# Fitting a minibinder to a bacterial NADH-quinone oxidoreductase

The site on this bacterial NADH-quinone oxidoreductase poses a problem of mixed chemistry. Aromatic and aliphatic side chains lie among charged ones, and much of the surface is loop, where backbone groups can be open to water. A binder has to cover the nonpolar parts while compensating any polar group whose water it displaces.

The target sequence is: MLKDRIDKALAPLSLEKVAPGDYSKTGYHLEVDADPVKMPQVAQALLGEGCFLESLTALDFPEHFTVVYHFANFRELCRTAVHARVPKGQEAPTISHIYPGANWYEREVYDLFGLKFAGHPNLKRILLPETADFHPLLKDFGATQSDA

The starting design, a helical minibinder of 78 residues, is: NGLSDLEFLMESLRYAREALEYAGDRGSEVPYEKVKELVAERLGISLEEARERLAEIMRRNRGNEPFKERFREFVRRR

In silico complex, binder last:
């Protein structure tokens, strides 16, 4: 029921992937791949179906970040994973104006990975001091600071 | 090792955010001064000291791959 309403709400966006997940293996009923520029529209559609933002994090790869958004609903079971690939040197769009809870998640990702969120109202470090000169979840953190 | 100190600091900082959401300010930005107060209460140190201590733990463990992998797992689990 909720899964079908989400499928319908996302269909106009022509996303790269909207597919059933294998819940027993992944923990998600719906898996979505979206171009980052469409994430505000994806977030809006999910909000319209009564979903809340469960978590927001990132994965570091050599040439891109993957931003991972998890959405859920308190009344109907359909955990939804959304992946957005952001090439390094580019920014992801904020969704904090749609999901206020994303404000702190996006600051955490910025703090730990260095990925910026365009349009965020106050994109500053939240965990590390503002004067810190590193992002500890980058895969190259520590690789170039060696004893060489 | 510094992993238990890291987990305590990280959970305390995240706890402060959760507590502010519980306080019921829907649709409004979380007040930064309230976060500082809650972190200080939980940790017994200022927010600024907690953040510097986190940075020190990260620097101390820069070349420690097992530590960094556990930190990645901790961040993903929330």
């Amino acid at each position: 029921m909720l899964k079908d309403r989400i499928d319908k709400a996302l269909a106009p966006l022509s996303l790269e992937k909207v597919a059933p997940g294998d819940y027993s293996k992944t923990g998600y009923h719906l898996e979505v791949d979206a171009d980052p520029v469409k994430m505000p529209q994806v977030a809006q559609a999910l909000l319209g179906e009564g979903c809340f933002l469960e978590s927001l994090t990132a994965l570091d790869f050599p040439e891109h970040f993957t931003v991972v958004y998890h959405f859920a609903n308190f009344r109907e079971l359909c955990r939804t994973a959304v992946h957005a690939r952001v090439p390094k040197g580019q920014e992801a769009p904020t969704i904090s104006h749609i999901y206020p809870g994303a404000n702190w998640y996006e600051r955490e990702v910025y703090d730990l990975f260095g990925l910026k969120f365009a349009g965020h109202p106050n994109l500053k470090r939240i965990l590390l001091p503002e004067t810190a000169d590193f992002h500890p979840l980058l895969k190259d953190f520590g690789a170039t600071q060696s004893d060489a | 090792n510094g992993l238990s100190d890291l987990e305590f600091l990280m959970e305390s900082l995240r706890y402060a955010r959760e507590a502010l959401e519980y306080a019921g300010d829907r649709g409004s930005e979380v007040p930064y001064e309230k976060v500082k107060e809650l972190v200080a209460e939980r940790l017994g140190i200022s927010l600024e000291e907690a953040r510097e201590r986190l940075a020190e733990i990260m620097r101390r463990n820069r070349g420690n791959e097992p530590f960094k992998e556990r930190f990645r797992e901790f961040v993903r689990r929330r």

All structures and binding changes described here come from computation, and none is measured in the lab. Each trial modifies the parent, meaning the best design so far, and is compared with it.

## Trial 1: R62P

For R62P, predicted binding to the target is lower. In the parent, Arg62 sits in the loop after helix 3 and rests against the target's Phe141 and Gly142. The variant cannot be placed reliably on the target, so its contacts are unknown. Proline both removes a long side chain and restricts the backbone, and either effect could be responsible. Arg62 stays.

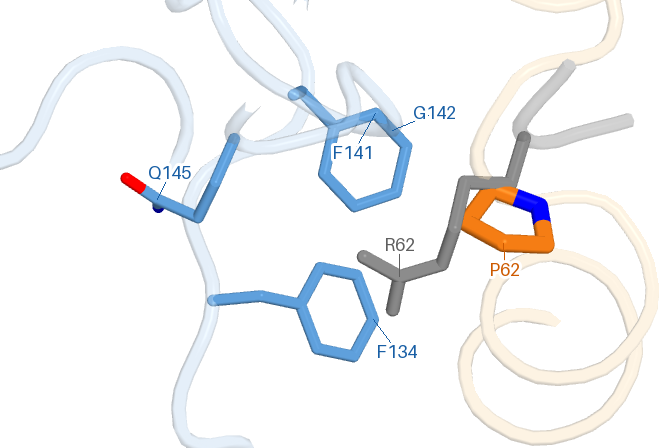
R62P beside the target's Phe134, Phe141, Gly142 and Gln145, with the old side chain in gray, the new one in orange and target residues in blue. Here and below, any dashes link polar atoms that lie close in one sampled model; the text counts only contacts that most of the models share.

## Trial 2: R17L

With R17L, this binder is predicted to hold the target about as tightly as the parent does. Arg17, on helix 1, lies against the target's Trp104. Leucine keeps that contact and adds the target's Ile126 and Leu127, while the binder's Arg51 gains a hydrogen bond to the Ile126 backbone. These extra contacts bring no evident benefit, a reminder that touching more of a target need not improve a design. The change is not kept.

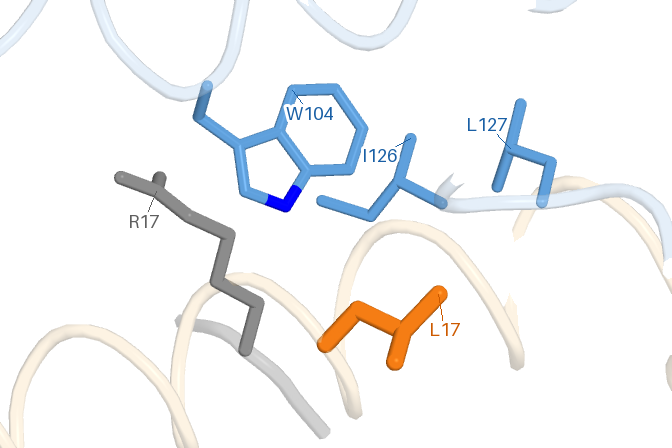
R17L with the target's Trp104, Ile126 and Leu127, the old binder superimposed on the new pose.

## Trial 3: L54F

The L54F variant is expected to show much stronger binding than the parent. Leu54, on helix 3, contacts only the target's Leu127, whereas phenylalanine reaches Leu112 and Leu128 as well. Elsewhere, the binder's Leu20 meets the target's Gly101 and Tyr105, and its Arg51 forms a salt bridge with the target's Glu130.

The larger ring probably fills the space among the target's leucines better in this design, and it may also settle the neighboring helix into place. L54F is carried forward.

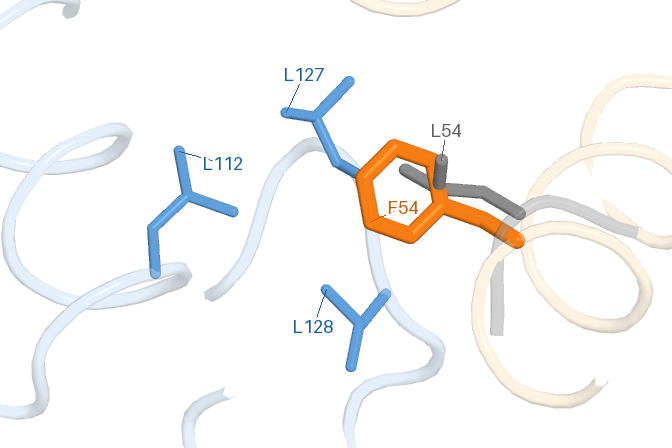
L54F among the target's Leu112, Leu127 and Leu128.

## Trial 4: R17K+F54T+R59Y

If the binder takes on R17K+F54T+R59Y, its modelled engagement with the target is severely impaired. In the current parent, Arg17 forms a salt bridge with the target's Glu108, but Lys17 finds no lasting partner. Thr54 keeps the target's Leu127 and Leu128 and loses Leu112. On helix 3, Arg59 leans on the target's Phe134, while Tyr59 only grazes Phe141.

A new salt bridge from the binder's Arg78 to Glu108 does not make up the difference. Putting a small polar residue among leucines is a plausible cost, but this trial cannot divide the blame among three changes. None is kept.

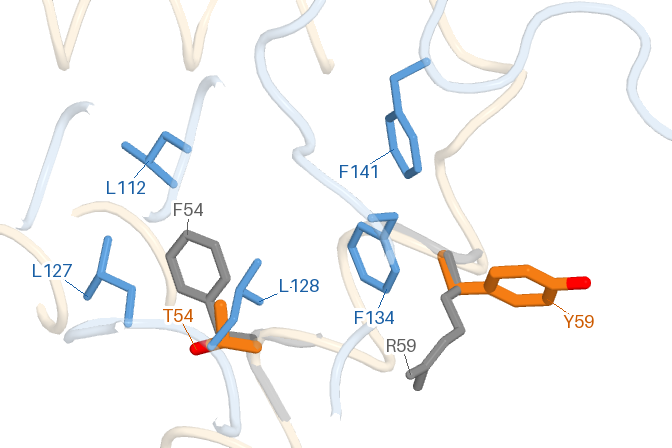
F54T and R59Y with the target's Leu112, Leu127, Leu128, Phe134 and Phe141.

## Trial 5: V75E

The V75E variant is predicted to bind the target about as well as the parent. Val75, on helix 4, makes nonpolar contact with the target's Leu112 and Leu137. Glutamate instead hydrogen-bonds to the target's Thr57 and comes near the like charge of Glu108. The new bond may roughly offset the lost packing and the repulsion. The parent retains Val75.

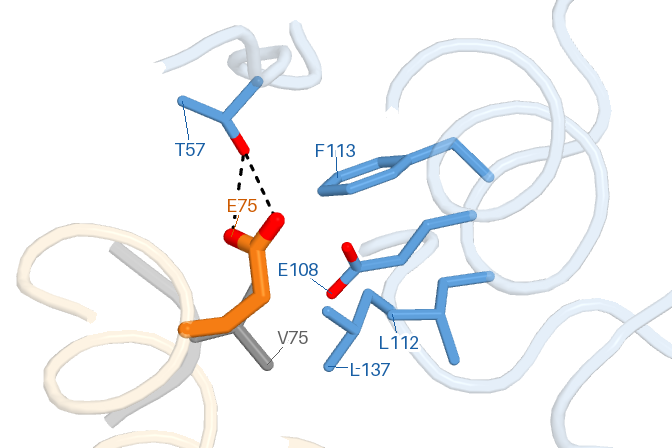
V75E near the target's Thr57, Glu108, Leu112 and Leu137.

## Trial 6: A16S

Incorporating A16S greatly boosts predicted affinity. Ala16, on helix 1, only brushes the target's Trp104, Ile126 and Leu127. Serine forms hydrogen bonds with Trp104, including one that involves backbone.

Serine adds just a hydroxyl group to alanine. The likely explanation is that it supplies a well-placed polar partner while asking for very little extra room. A16S joins L54F in the parent.

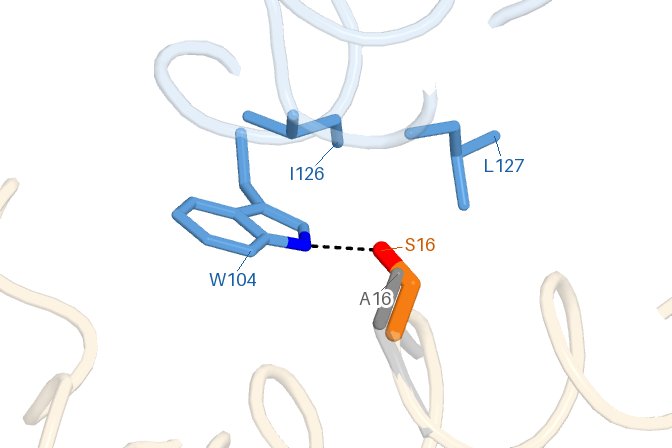
A16S beside the target's Trp104, Ile126 and Leu127.

## Trial 7: L13Y

For L13Y, computed binding to the target is much lower. Leu13, on helix 1, sits against the target's Glu108. Tyrosine keeps that contact, hydrogen-bonds to the same residue and reaches the target's Leu112. The binder's Arg17, Arg51 and Met58 also gain contacts.

The losses appear on helix 4, where Arg72 gives up its hydrogen bond to the backbone of the target's Leu137 and Val75 parts from Leu112. The bulky ring may win its local contacts by disturbing the fit of another helix. Leu13 stays.

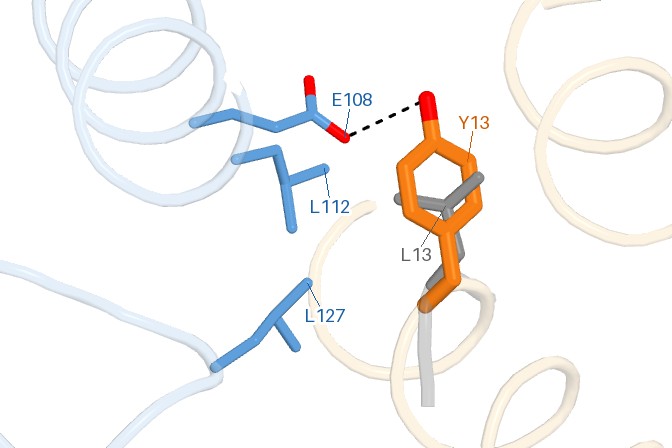
L13Y with the target's Glu108, Leu112 and Leu127.

## Trial 8: P31A

With P31A, this binder is expected to bind much as the parent does. Pro31, on helix 2, has no consistent contact with the target, whereas alanine touches the target's Trp104. The binder's Ser28 also moves against that ring as its Val30 leaves it. This looks like an even exchange of contacts around one residue, and the parent is unchanged.

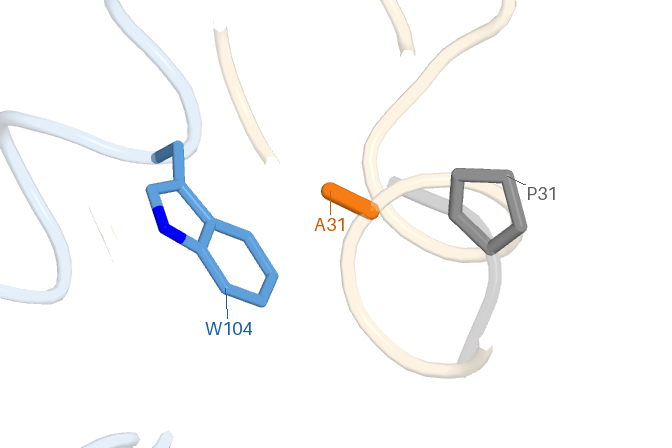
P31A next to the target's Trp104.

## Trial 9: F54K

The F54K variant is predicted to show far weaker binding than the parent. Phe54 spans the target's Leu112, Leu127 and Leu128. Lysine keeps only Leu127, adding a hydrogen bond to its backbone. Farther away, the binder's Ser16 loses its hydrogen bonds to the target's Trp104, and Val30 loses contact with the same residue.

Stripping water from a charged amine to place it among leucines is probably costly, and the disturbance seems to spread across the interface. Phe54 stays.

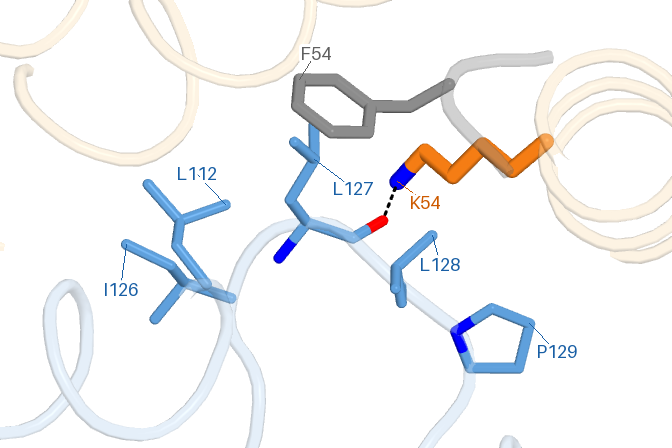
F54K with the target's Leu112 and the loop from Ile126 to Pro129.

## Trial 10: R51E

If the binder takes on R51E, its engagement with the target is expected to be impaired. Arg51, on helix 3, hydrogen-bonds to the backbone of the target's Arg125 and Leu128, lies along Leu127 to Pro129, and forms a salt bridge with Glu130. Glutamate retains only the packing against Leu128 and Pro129.

Arginine can donate hydrogen bonds to backbone carbonyls and pair with an acid. Glutamate can do neither, which probably explains much of the decline. The binder's Ser16 and Glu52 also lose contacts, and its Lys36 ends up near the like charge of the target's Arg107. The change is dropped.

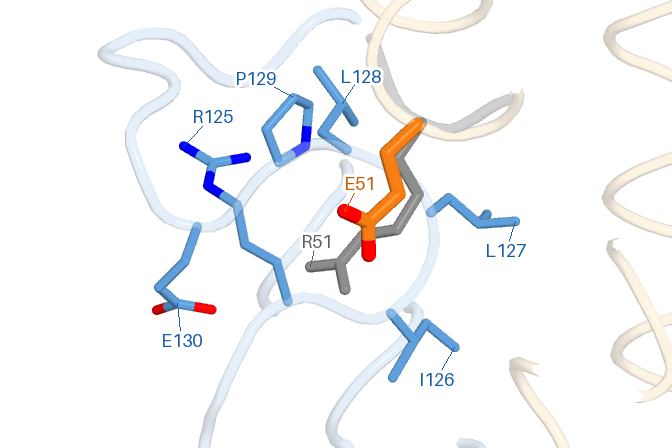
R51E along the target's loop from Arg125 to Glu130.

## Trial 11: L20F+R51K+R59E

The L20F+R51K+R59E variant is predicted to bind less avidly than the parent. On helix 1, Phe20 keeps leucine's contact with the target's Trp104 but trades Tyr105 for Gly101. Lys51 follows the target's loop from Ile126 to Pro129 without arginine's hydrogen bonds or salt bridge. Glu59 still touches the target's Phe134, but brings a negative charge close to Asp133.

Together with R51E, this suggests that position 51 benefits from arginine's hydrogen-bonding geometry as well as its charge, although the other two changes could also account for the decline. The parent stands.

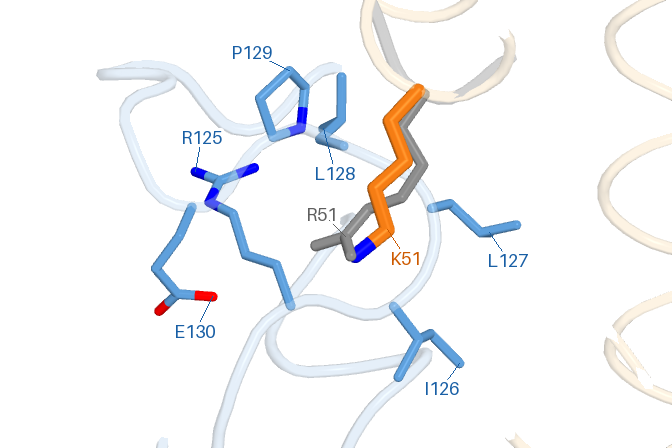
R51K along the target's loop from Arg125 to Glu130.

## Trial 12: P31A+Y32E+V35F

Incorporating P31A+Y32E+V35F raises predicted affinity. All three positions lie on helix 2. Ala31 again touches the target's Trp104. Glu32 keeps tyrosine's contact with that ring and replaces a hydrogen bond to the target's Arg107 with a salt bridge. Phe35 touches Trp104, as valine does, and extends to the target's Ile126. Among other adjustments, the binder's Arg51 gains a backbone hydrogen bond to Ile126 and loses the one to Arg125, while its Met58 reaches the target's Phe141.

P31A alone makes little difference on this same parent, so the gain presumably needs the charge pairing, the larger nonpolar surface, or both. Their shares cannot be separated. All three changes are carried forward.

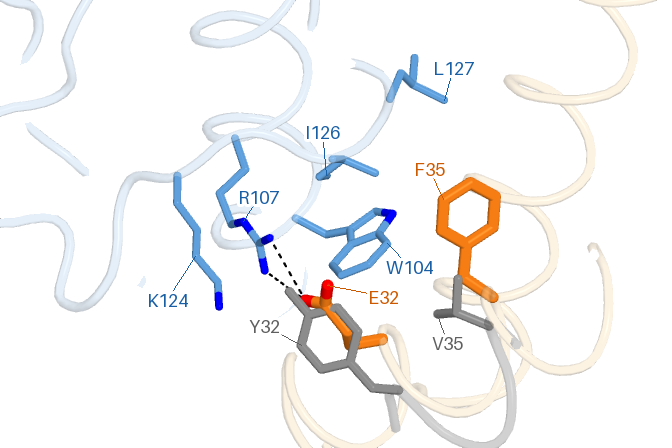
Y32E and V35F with the target's Trp104, Arg107 and Ile126.

## Trial 13: S12N+L20S+M58R

For S12N+L20S+M58R, predicted binding to the target is far lower. In the parent, Ser12 on helix 1 skims the target's Leu127, and Leu20 covers the target's Trp104 and Tyr105. Met58, on helix 3, nestles against the target's Phe134, Pro136 and Phe141.

No trustworthy arrangement of the complex emerges for the variant, so any explanation rests on the parent. Two nonpolar contacts are handed to a small polar residue and a charged one, and either could be damaging, though a contribution from Asn12 cannot be excluded. None of the changes is kept.

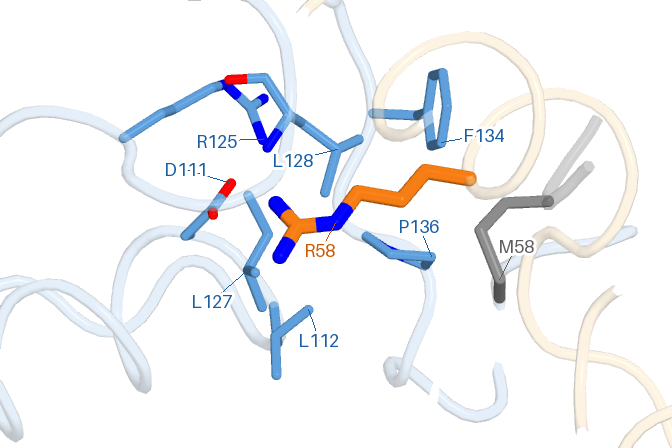
M58R near the target's Phe134, Pro136 and neighboring residues, with the variant superimposed on the parent's pose.

## Trial 14: S16H

With S16H, this binder is predicted to hold the target much more loosely. Serine's hydrogen bonds to the target's Trp104 disappear. Histidine instead presses against the target's Trp104, Glu108, Ile126 and Leu127, and hydrogen-bonds to Glu108.

Alanine is small but has no hydroxyl, and histidine is polar but bulky. Serine's advantage over both suggests that this position rewards a compact side chain with a particular hydrogen-bond geometry. Ser16 stays.

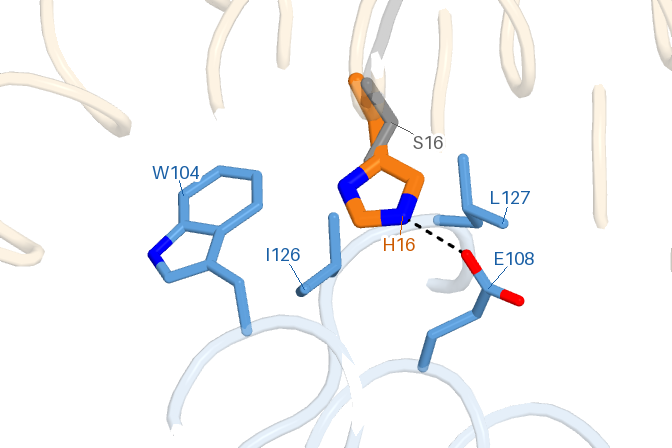
S16H among the target's Trp104, Glu108, Ile126 and Leu127.

## Trial 15: S28A+E52V+F54I

The S28A+E52V+F54I variant is expected to show binding on par with the parent. On helix 2, Ala28 makes the same glancing contact as serine with the target's Asn103, Trp104 and Arg107. On helix 3, Val52 has less contact with the target's Pro129 than glutamate does. Ile54 keeps the target's Leu127 and Leu128 but misses Leu112, while the binder's Leu13 gains contact with Leu127.

Reaching Leu112 from position 54 is therefore dispensable in this setting. Isoleucine may suffice because it remains substantial and nonpolar, unlike threonine or lysine, or the accompanying changes may compensate. The parent is retained.

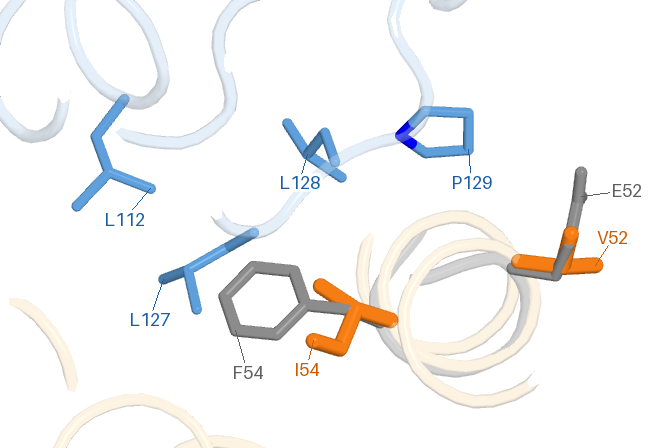
F54I and E52V with the target's Leu112, Leu127, Leu128 and Pro129.

## Trial 16: R59Y

If the binder takes on R59Y, its modelled engagement with the target is preserved. Tyrosine rests on the target's Phe134, as arginine does. The binder's Met58 loses contact with the target's Phe134 and Phe141, and its Lys68 no longer lies against Phe141, yet these losses carry no evident cost.

This tolerance hints that the decline in trial 4 owes more to the other two changes, although the parent there is different. Arg59 stays.

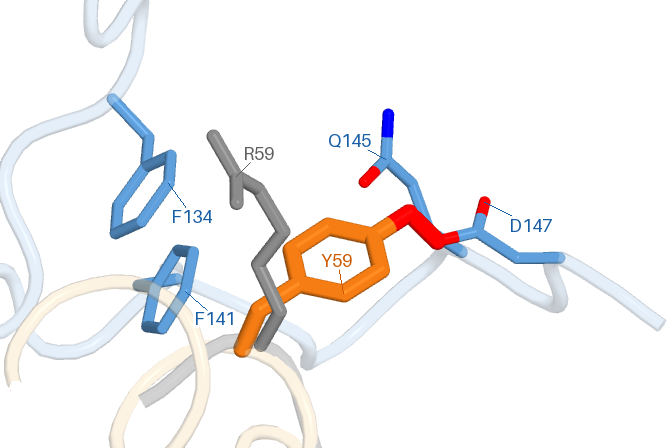
R59Y near the target's Phe134, Phe141, Gln145 and Asp147.

## The best design: A16S+P31A+Y32E+V35F+L54F

The best design is the variant from trial 12, which includes the changes from trials 3 and 6. It is predicted to bind far better than the starting design, and its interface is modelled with confidence.

Its sequence is: NGLSDLEFLMESLRYSREALEYAGDRGSEVAEEKFKELVAERLGISLEEARERFAEIMRRNRGNEPFKERFREFVRRR

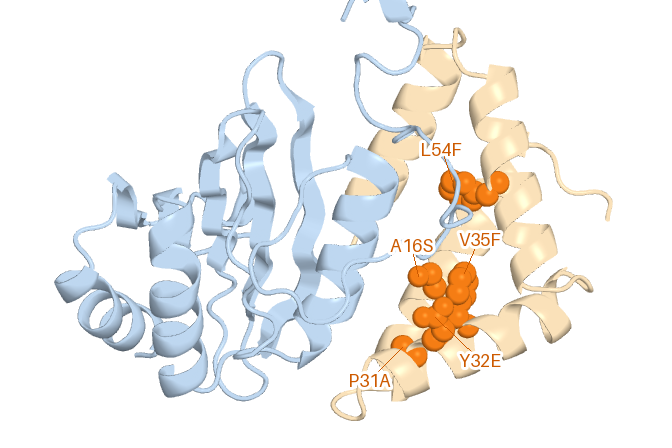
The whole final complex, with the target in pale blue, the binder in pale orange and the side chains that differ from the start as orange spheres.

## What this target wants from a binder

The predictions favor surrounding the target's Trp104 with helices 1 and 2. The clearest preference is for a small hydrogen-bonding serine at binder position 16. Leu20, Ala31 and Phe35 supply nonpolar cover, and Glu32 pairs with the target's Arg107, although support for these four comes from combined changes.

On helix 3, the predictions favor a sizeable hydrophobic residue at position 54, facing the target's Leu127 and Leu128. Phenylalanine is the best-supported choice, and isoleucine is tolerated in one combination. Position 51 suits arginine, which can hydrogen-bond to the backbone of that target loop. Beyond it, the binder's Met58, Arg62 and helix 4 cover the target's loop from Phe134 to Gly142. Binder positions 17, 59 and 75 each accept a quite different side chain with little predicted effect.

The predictions argue against bulky rings at positions 13 and 16, lysine at 54, an acid at 51 and proline at 62. Less directly, they discourage polar replacements for Leu20, Phe54 and Met58. Across this site, they favor matching each side chain's size and chemistry to its surroundings over simply adding contacts.